The binder covered a largely hydrophobic patch on a bacterial zinc-binding dehydrogenase, made up of one face of a helix and the strands and loops beside it. The starting design, an 87-residue minibinder, laid its first and fourth helices across this surface.

Target sequence: SQPEILVSGATGGVGSVAIQILRKIGYENITAIVRKEKQIEIAKKLGAKQVIIIEEDNKPLKKGIFDYFLDTVG

Starting binder sequence: SLSERLADVMASIFIIEARESGVDEERIEEFVEMFEKRRSERAEEALEELKEYLSSEPENLGEETLEKLEEFLAVMGEILEVIEEED

The target's helix presented V14, V17, A18, I21, L22, K24 and I25, its strands held I5, Y68 and L70, and its loops contributed P3 and Y27. Each mutant carried one or more swaps in the binder and was compared with the running best, initially the starting design. All structures and effects on binding described here were a model's informed guesses, computed rather than measured.

## Mutant 1: E20I

Binder E20, in helix 1, lay against target P3, Y27 and Y68 and formed a hydrogen bond with Y68. With isoleucine there, predicted affinity fell sharply. I20 touched the same residues, but its hydrocarbon side chain could not make the hydrogen bond, and binder I16 and M76 lost contact with target Y27 and I21, respectively. Packing alone appeared insufficient at this position.

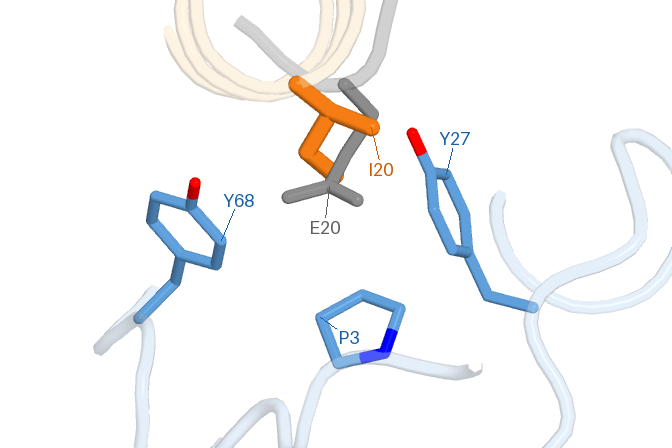
E20I beside target P3, Y27 and Y68, with the old side chain gray, the new one orange and target residues blue. In every panel, a dashed line is a polar contact in that particular model; the description keeps to bonds found in a majority of the models.

## Mutant 2: E20I/I79L

The same swap was paired with one in helix 4, where binder I79 rested against target I21 and K24. This mutant ranked far lower than the starting design. The model could not place it reliably on the target. E20I had been costly alone and probably contributed again, leaving the effect of I79L uncertain.

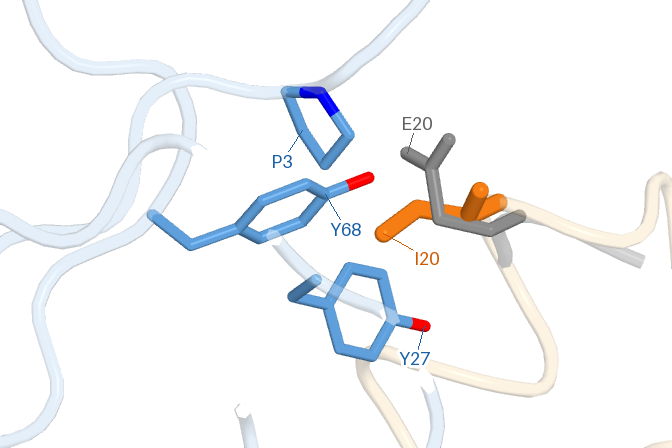
E20I with target P3, Y27 and Y68.

## Mutant 3: E17S

Binder E17 made a hydrogen bond to target Y27. Shortening it to serine left predicted binding essentially unchanged. The serine also bonded to Y27, suggesting that neither the length nor the charge of glutamate was needed here.

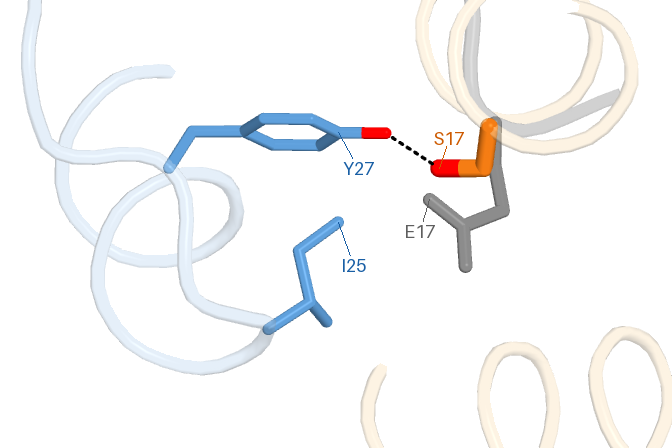
E17S near target I25 and Y27.

## Mutant 4: V9T/R19Y/I83R

Binder V9 contacted target V14 and A18, while binder R19 lay against target Y68 and binder I83 against target V17. The triple mutant ranked level with the starting design. T9 kept V14 but lost A18, and Y19 and R83 retained their predecessors' partners. Positions 19 and 83 seemed tolerant of quite different chemistry, although opposing effects could have cancelled.

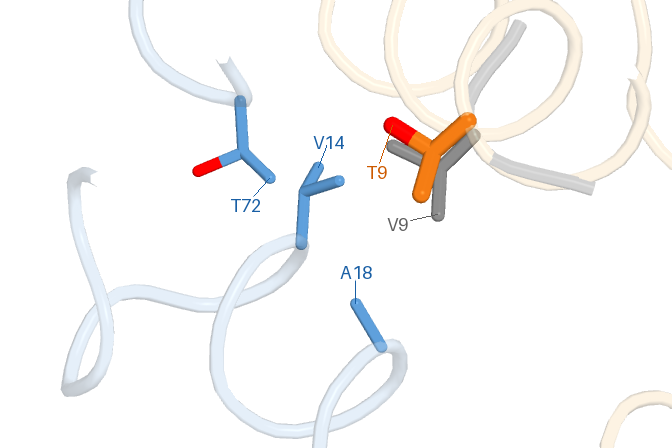
V9T among target V14, A18 and T72.

## Mutant 5: L2I/R5P

Near the start of helix 1, binder L2 grazed target V14, and binder R5 rested more fully against it. Predicted affinity hardly moved. I2 brushed target G13 and V14, and P5 kept only a faint contact with V14. This end of the helix probably contributed little, and proline is generally easier to accommodate near a helix's beginning than in its middle.

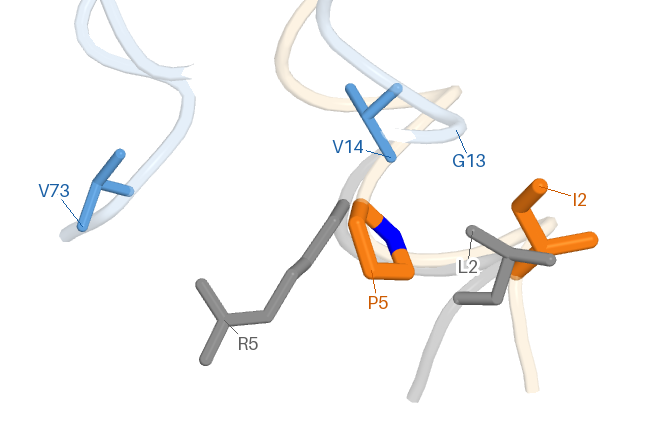
L2I and R5P near target G13, V14 and V73.

## Mutant 6: I16V

Binder I16 reached target Y27, Y68 and L70. Trimming it to valine brought neither a predicted gain nor a loss. V16 no longer reached L70 but stayed against both tyrosines, so a smaller branched hydrophobic residue appeared adequate.

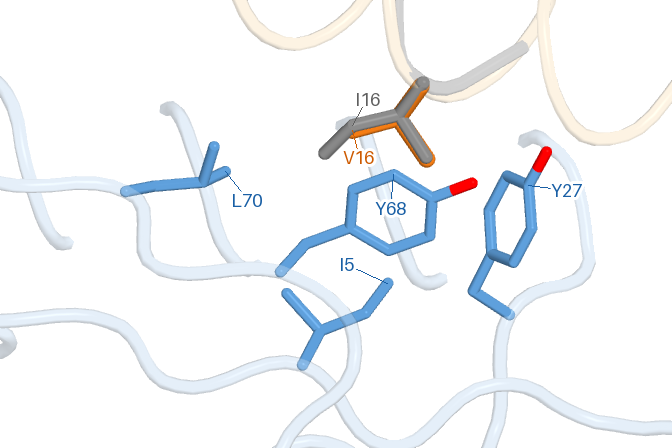
I16V with target I5, Y27, Y68 and L70.

## Mutant 7: I13Y

Binder I13 sat in a hydrophobic hollow formed by target A18, I21, L22 and L70. Tyrosine in its place produced a large predicted loss. No dependable bound arrangement emerged. A rigid ring tipped with a hydroxyl was probably a poor fit for a nonpolar site that had accommodated a compact, branched side chain.

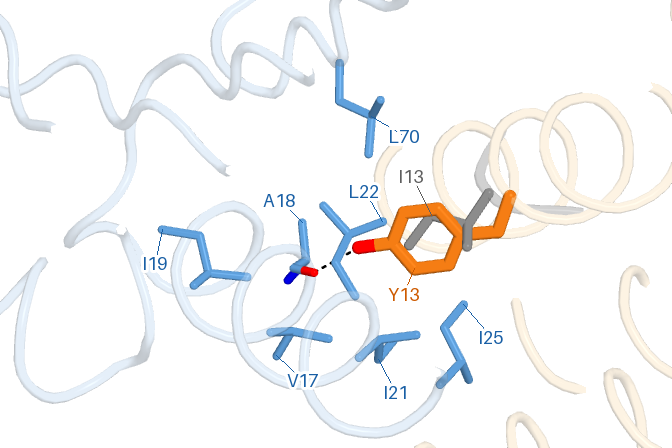
I13Y amid target residues including A18, I21, L22 and L70.

## Mutant 8: V9M/S40H/E86A

Binder V9 touched target V14 and A18, whereas S40, in a binder loop, and E86, in helix 4, had no consistent target contact. The mutant ranked higher and became the running best, carrying all three swaps forward.

M9 kept valine's partners and extended to target V17 and I21, and binder L6 gained contact with target V14. H40 and A86 still made no regular contact. Methionine's long, flexible side chain, covering more of the target's hydrophobic helix, was the likeliest source of the gain, though V9M was never tested alone.

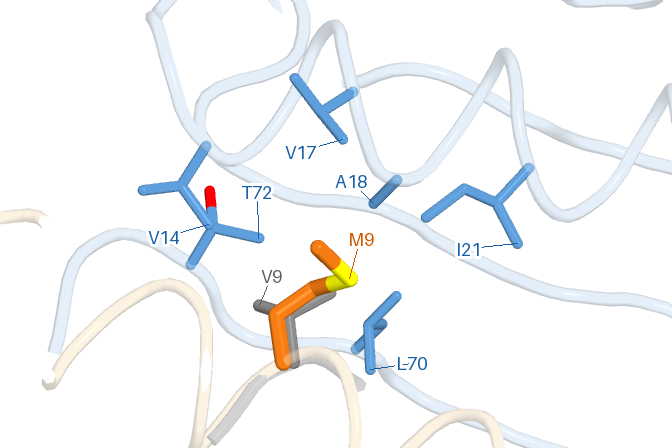
V9M with target V14, V17, A18, I21, L70 and T72.

## Mutant 9: R5H/L6V/E17Q

In the new running best, binder R5 and L6 both leaned on target V14, and binder E17 still bonded to target Y27. Predicted binding was weaker after these swaps, and they were dropped. H5 only skimmed V14, V6 lost steady contact with the target, and binder V75 slipped off target I25. Q17 kept the hydrogen bond and also lay against Y27. Because position 5 had tolerated proline and position 17 serine, shortening L6 was a plausible, unproven cause.

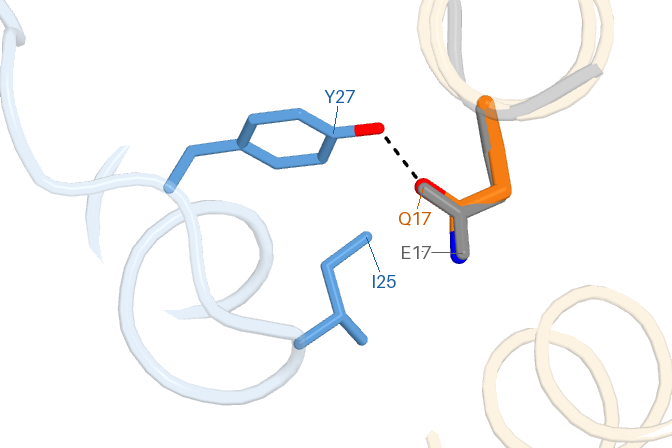
E17Q beside target I25 and Y27.

## Mutant 10: L2F

Binder L2 had only a glancing contact with target V14. The phenylalanine mutant ranked about the same as the running best. Its ring settled against target G13 and V14, but binder L6 lost its own contact with V14. One contact may simply have replaced another.

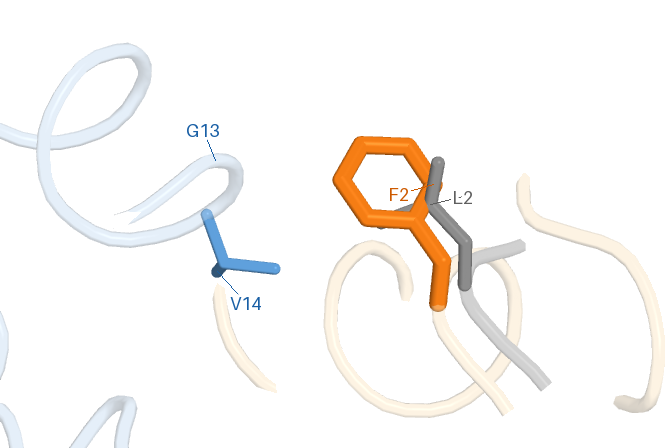
L2F with target G13 and V14.

## Mutant 11: I16L/E20Q/M76E

Binder I16 lay against target Y27 and Y68, E20 held its hydrogen bond to Y68 beside P3 and Y27, and binder M76 covered target I21. Together the swaps caused a steep fall in predicted affinity.

L16 added contact with target I5. Q20 kept the hydrogen bond but lost its packing against Y68, E76 made no lasting target contact, and binder V75 left target I25. Placing a charge where methionine had covered a hydrophobic residue may have hurt, as may losing glutamate at position 20. The effects could not be separated, but a hydrogen bond to Y68 had not been enough to preserve the ranking.

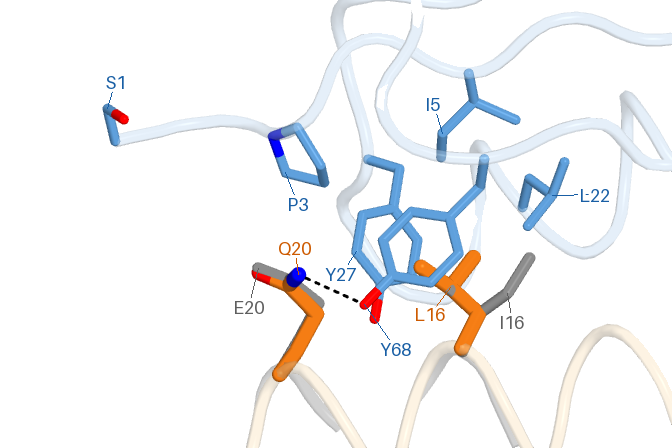
E20Q and I16L near target P3, I5, Y27 and Y68.

## Mutant 12: E17L/I79A

Binder E17 bonded to target Y27, and binder I79 touched target I21. Replacing both gave a predicted gain, and this mutant took over as the running best.

L17 exchanged the hydrogen bond for nonpolar contact with target I25 and Y27. A79 only brushed target I21, and binder M9 lost contact with it. Leucine may have suited the hydrophobic surface around I25, or alanine may have let helix 4 sit more comfortably. Neither swap was tested alone, so the credit remained shared.

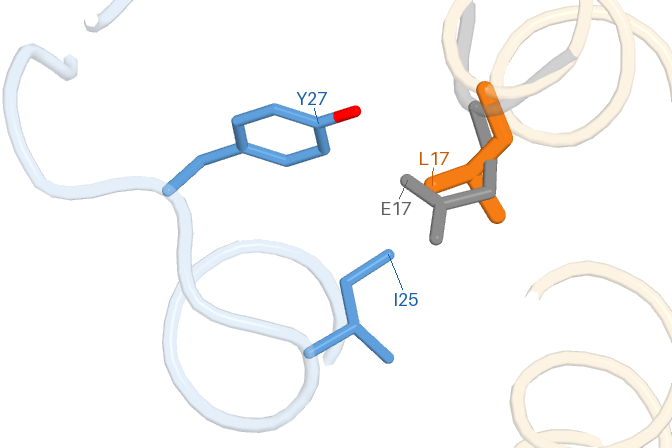
E17L against target I25 and Y27.

## Mutant 13: F72L

Binder F72, in helix 4, spanned target I21 and I25. With leucine instead, predicted affinity rose, and the swap joined the running best. L72 contacted only I25, while binder M9 regained target I21 and binder L17 eased away from I25. The smaller side chain may have let its neighbors settle better around the target helix. The gain belonged to this single swap, although the contacts did not fully explain it.

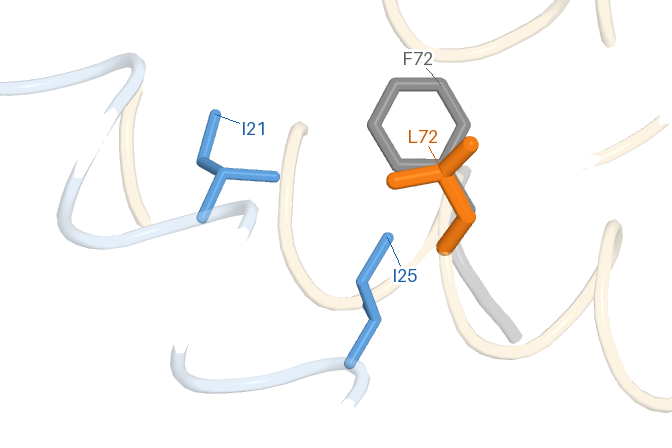
F72L beside target I21 and I25.

## Mutant 14: R5Q/L6M/I13Q

Binder R5 and L6 met target V14, and binder I13 filled the hollow among target A18, I21, L22 and L70. Predicted binding was much weaker for this mutant. The model gave no trustworthy placement from which to read contacts. A polar amide in the hydrophobic hollow was the most plausible cause, though the other two swaps could have contributed.

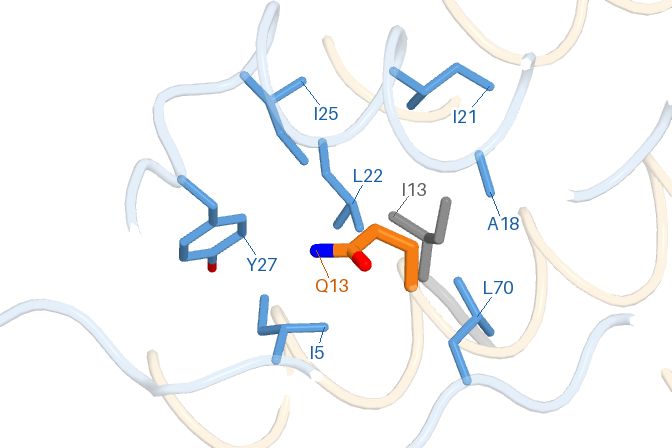
I13Q, with the mutant laid onto the earlier design's pose, near target A18, I21, L22 and L70.

## Mutant 15: I13F

Binder I13, still surrounded by target A18, I21, L22 and L70, was changed to phenylalanine alone. The mutant ranked far below the running best. F13 touched the same residues, but binder M9 lost target V17 and I21, perhaps because the ring disturbed the neighboring packing. Taken with the tyrosine and glutamine mutants, this suggested that the hollow required the right size and shape as well as nonpolar chemistry.

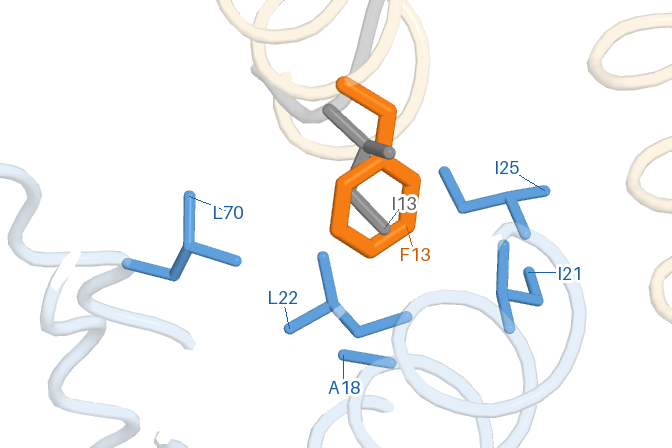
I13F among target A18, I21, L22, I25 and L70.

## Mutant 16: S12Q/L17Y

Binder S12 made slight contact with target L70, as binder L17 did with target I25 and Y27. Enlarging both made no appreciable difference to predicted affinity, and neither swap was kept. Q12 lay against L70 and formed a hydrogen bond to the backbone of target D71, while Y17 met I25 and Y27 more fully. Binder V75 gained target I25, but binder I16 lost target Y27. The added contacts did not translate into a higher rank.

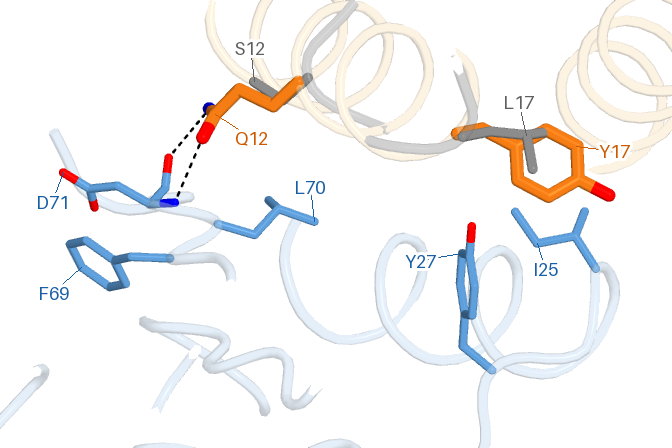
S12Q and L17Y with target I25, Y27, F69, L70 and D71.

## Mutant 17: I16L/E20A/A79I

Binder I16 contacted target Y27 and Y68, E20 touched both tyrosines and target P3 while bonding to Y68, and binder A79 rested against target I21. The result was a large predicted loss.

L16 again reached target I5, and I79 touched target I21 and K24. Binder L6 gained target V17, and binder V75 gained target I25. A20 kept contact and a backbone hydrogen bond with Y68 but lost P3 and Y27. Removing glutamate was the likeliest cause, since every mutant lacking E20 had ranked far lower, although I16L and the reversal of I79A may also have mattered.

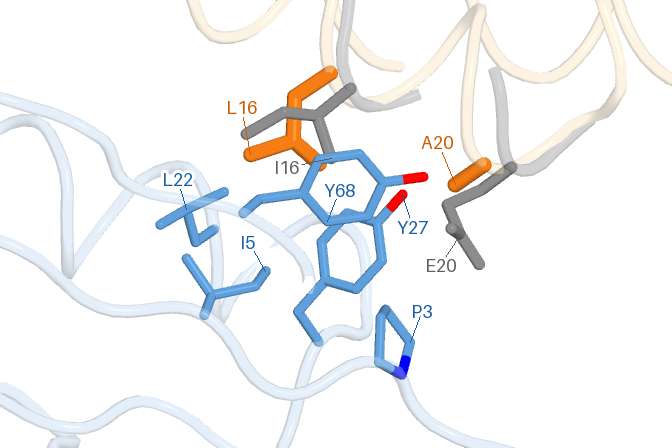
I16L and E20A near target P3, I5, L22, Y27 and Y68.

## The final design

The best design was mutant 13, which carried V9M/E17L/S40H/F72L/I79A/E86A. It ranked far higher than the starting design, and its interface was predicted with confidence.

Final binder sequence: SLSERLADMMASIFIILARESGVDEERIEEFVEMFEKRRHERAEEALEELKEYLSSEPENLGEETLEKLEELLAVMGEALEVIEEAD

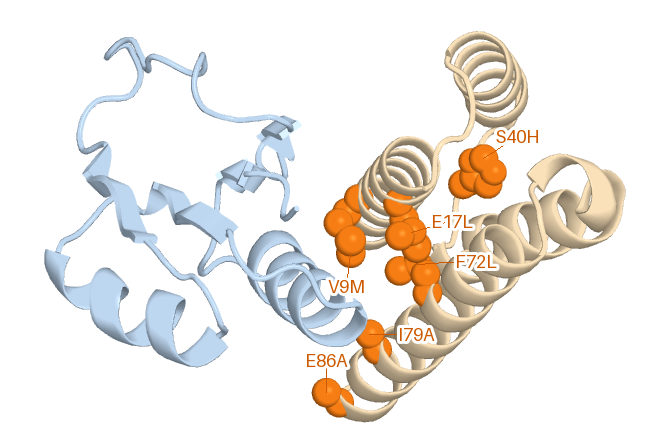
The final complex, with the target pale blue, the binder pale orange and side chains that differ from the start shown as orange spheres.

## What the target wanted

The predictions favored a closely fitted hydrophobic interface with a glutamate at one edge. Binder position 13 suited isoleucine, which fitted among target A18, I21, L22 and L70. Position 20 suited glutamate, which combined packing against target P3, Y27 and Y68 with a hydrogen bond to Y68. Between them, position 16 accepted isoleucine or valine against the target's tyrosines.

Along the target helix, the predictions favored a long, flexible methionine at binder position 9 and leucine over phenylalanine at position 72. Leucine at 17 and alanine at 79 were favored as a pair. Binder L6, V75 and I83 supplied further nonpolar contacts, while positions 2, 5, 12, 19 and 83 seemed more forgiving.

The clearest changes to avoid were aromatic rings at binder position 13 and replacement of E20. On less direct evidence, the predictions also disfavored a polar residue at 13, a shorter one at 6 and a charge at 76. Extra bulk and extra contacts were no guarantee of stronger predicted binding.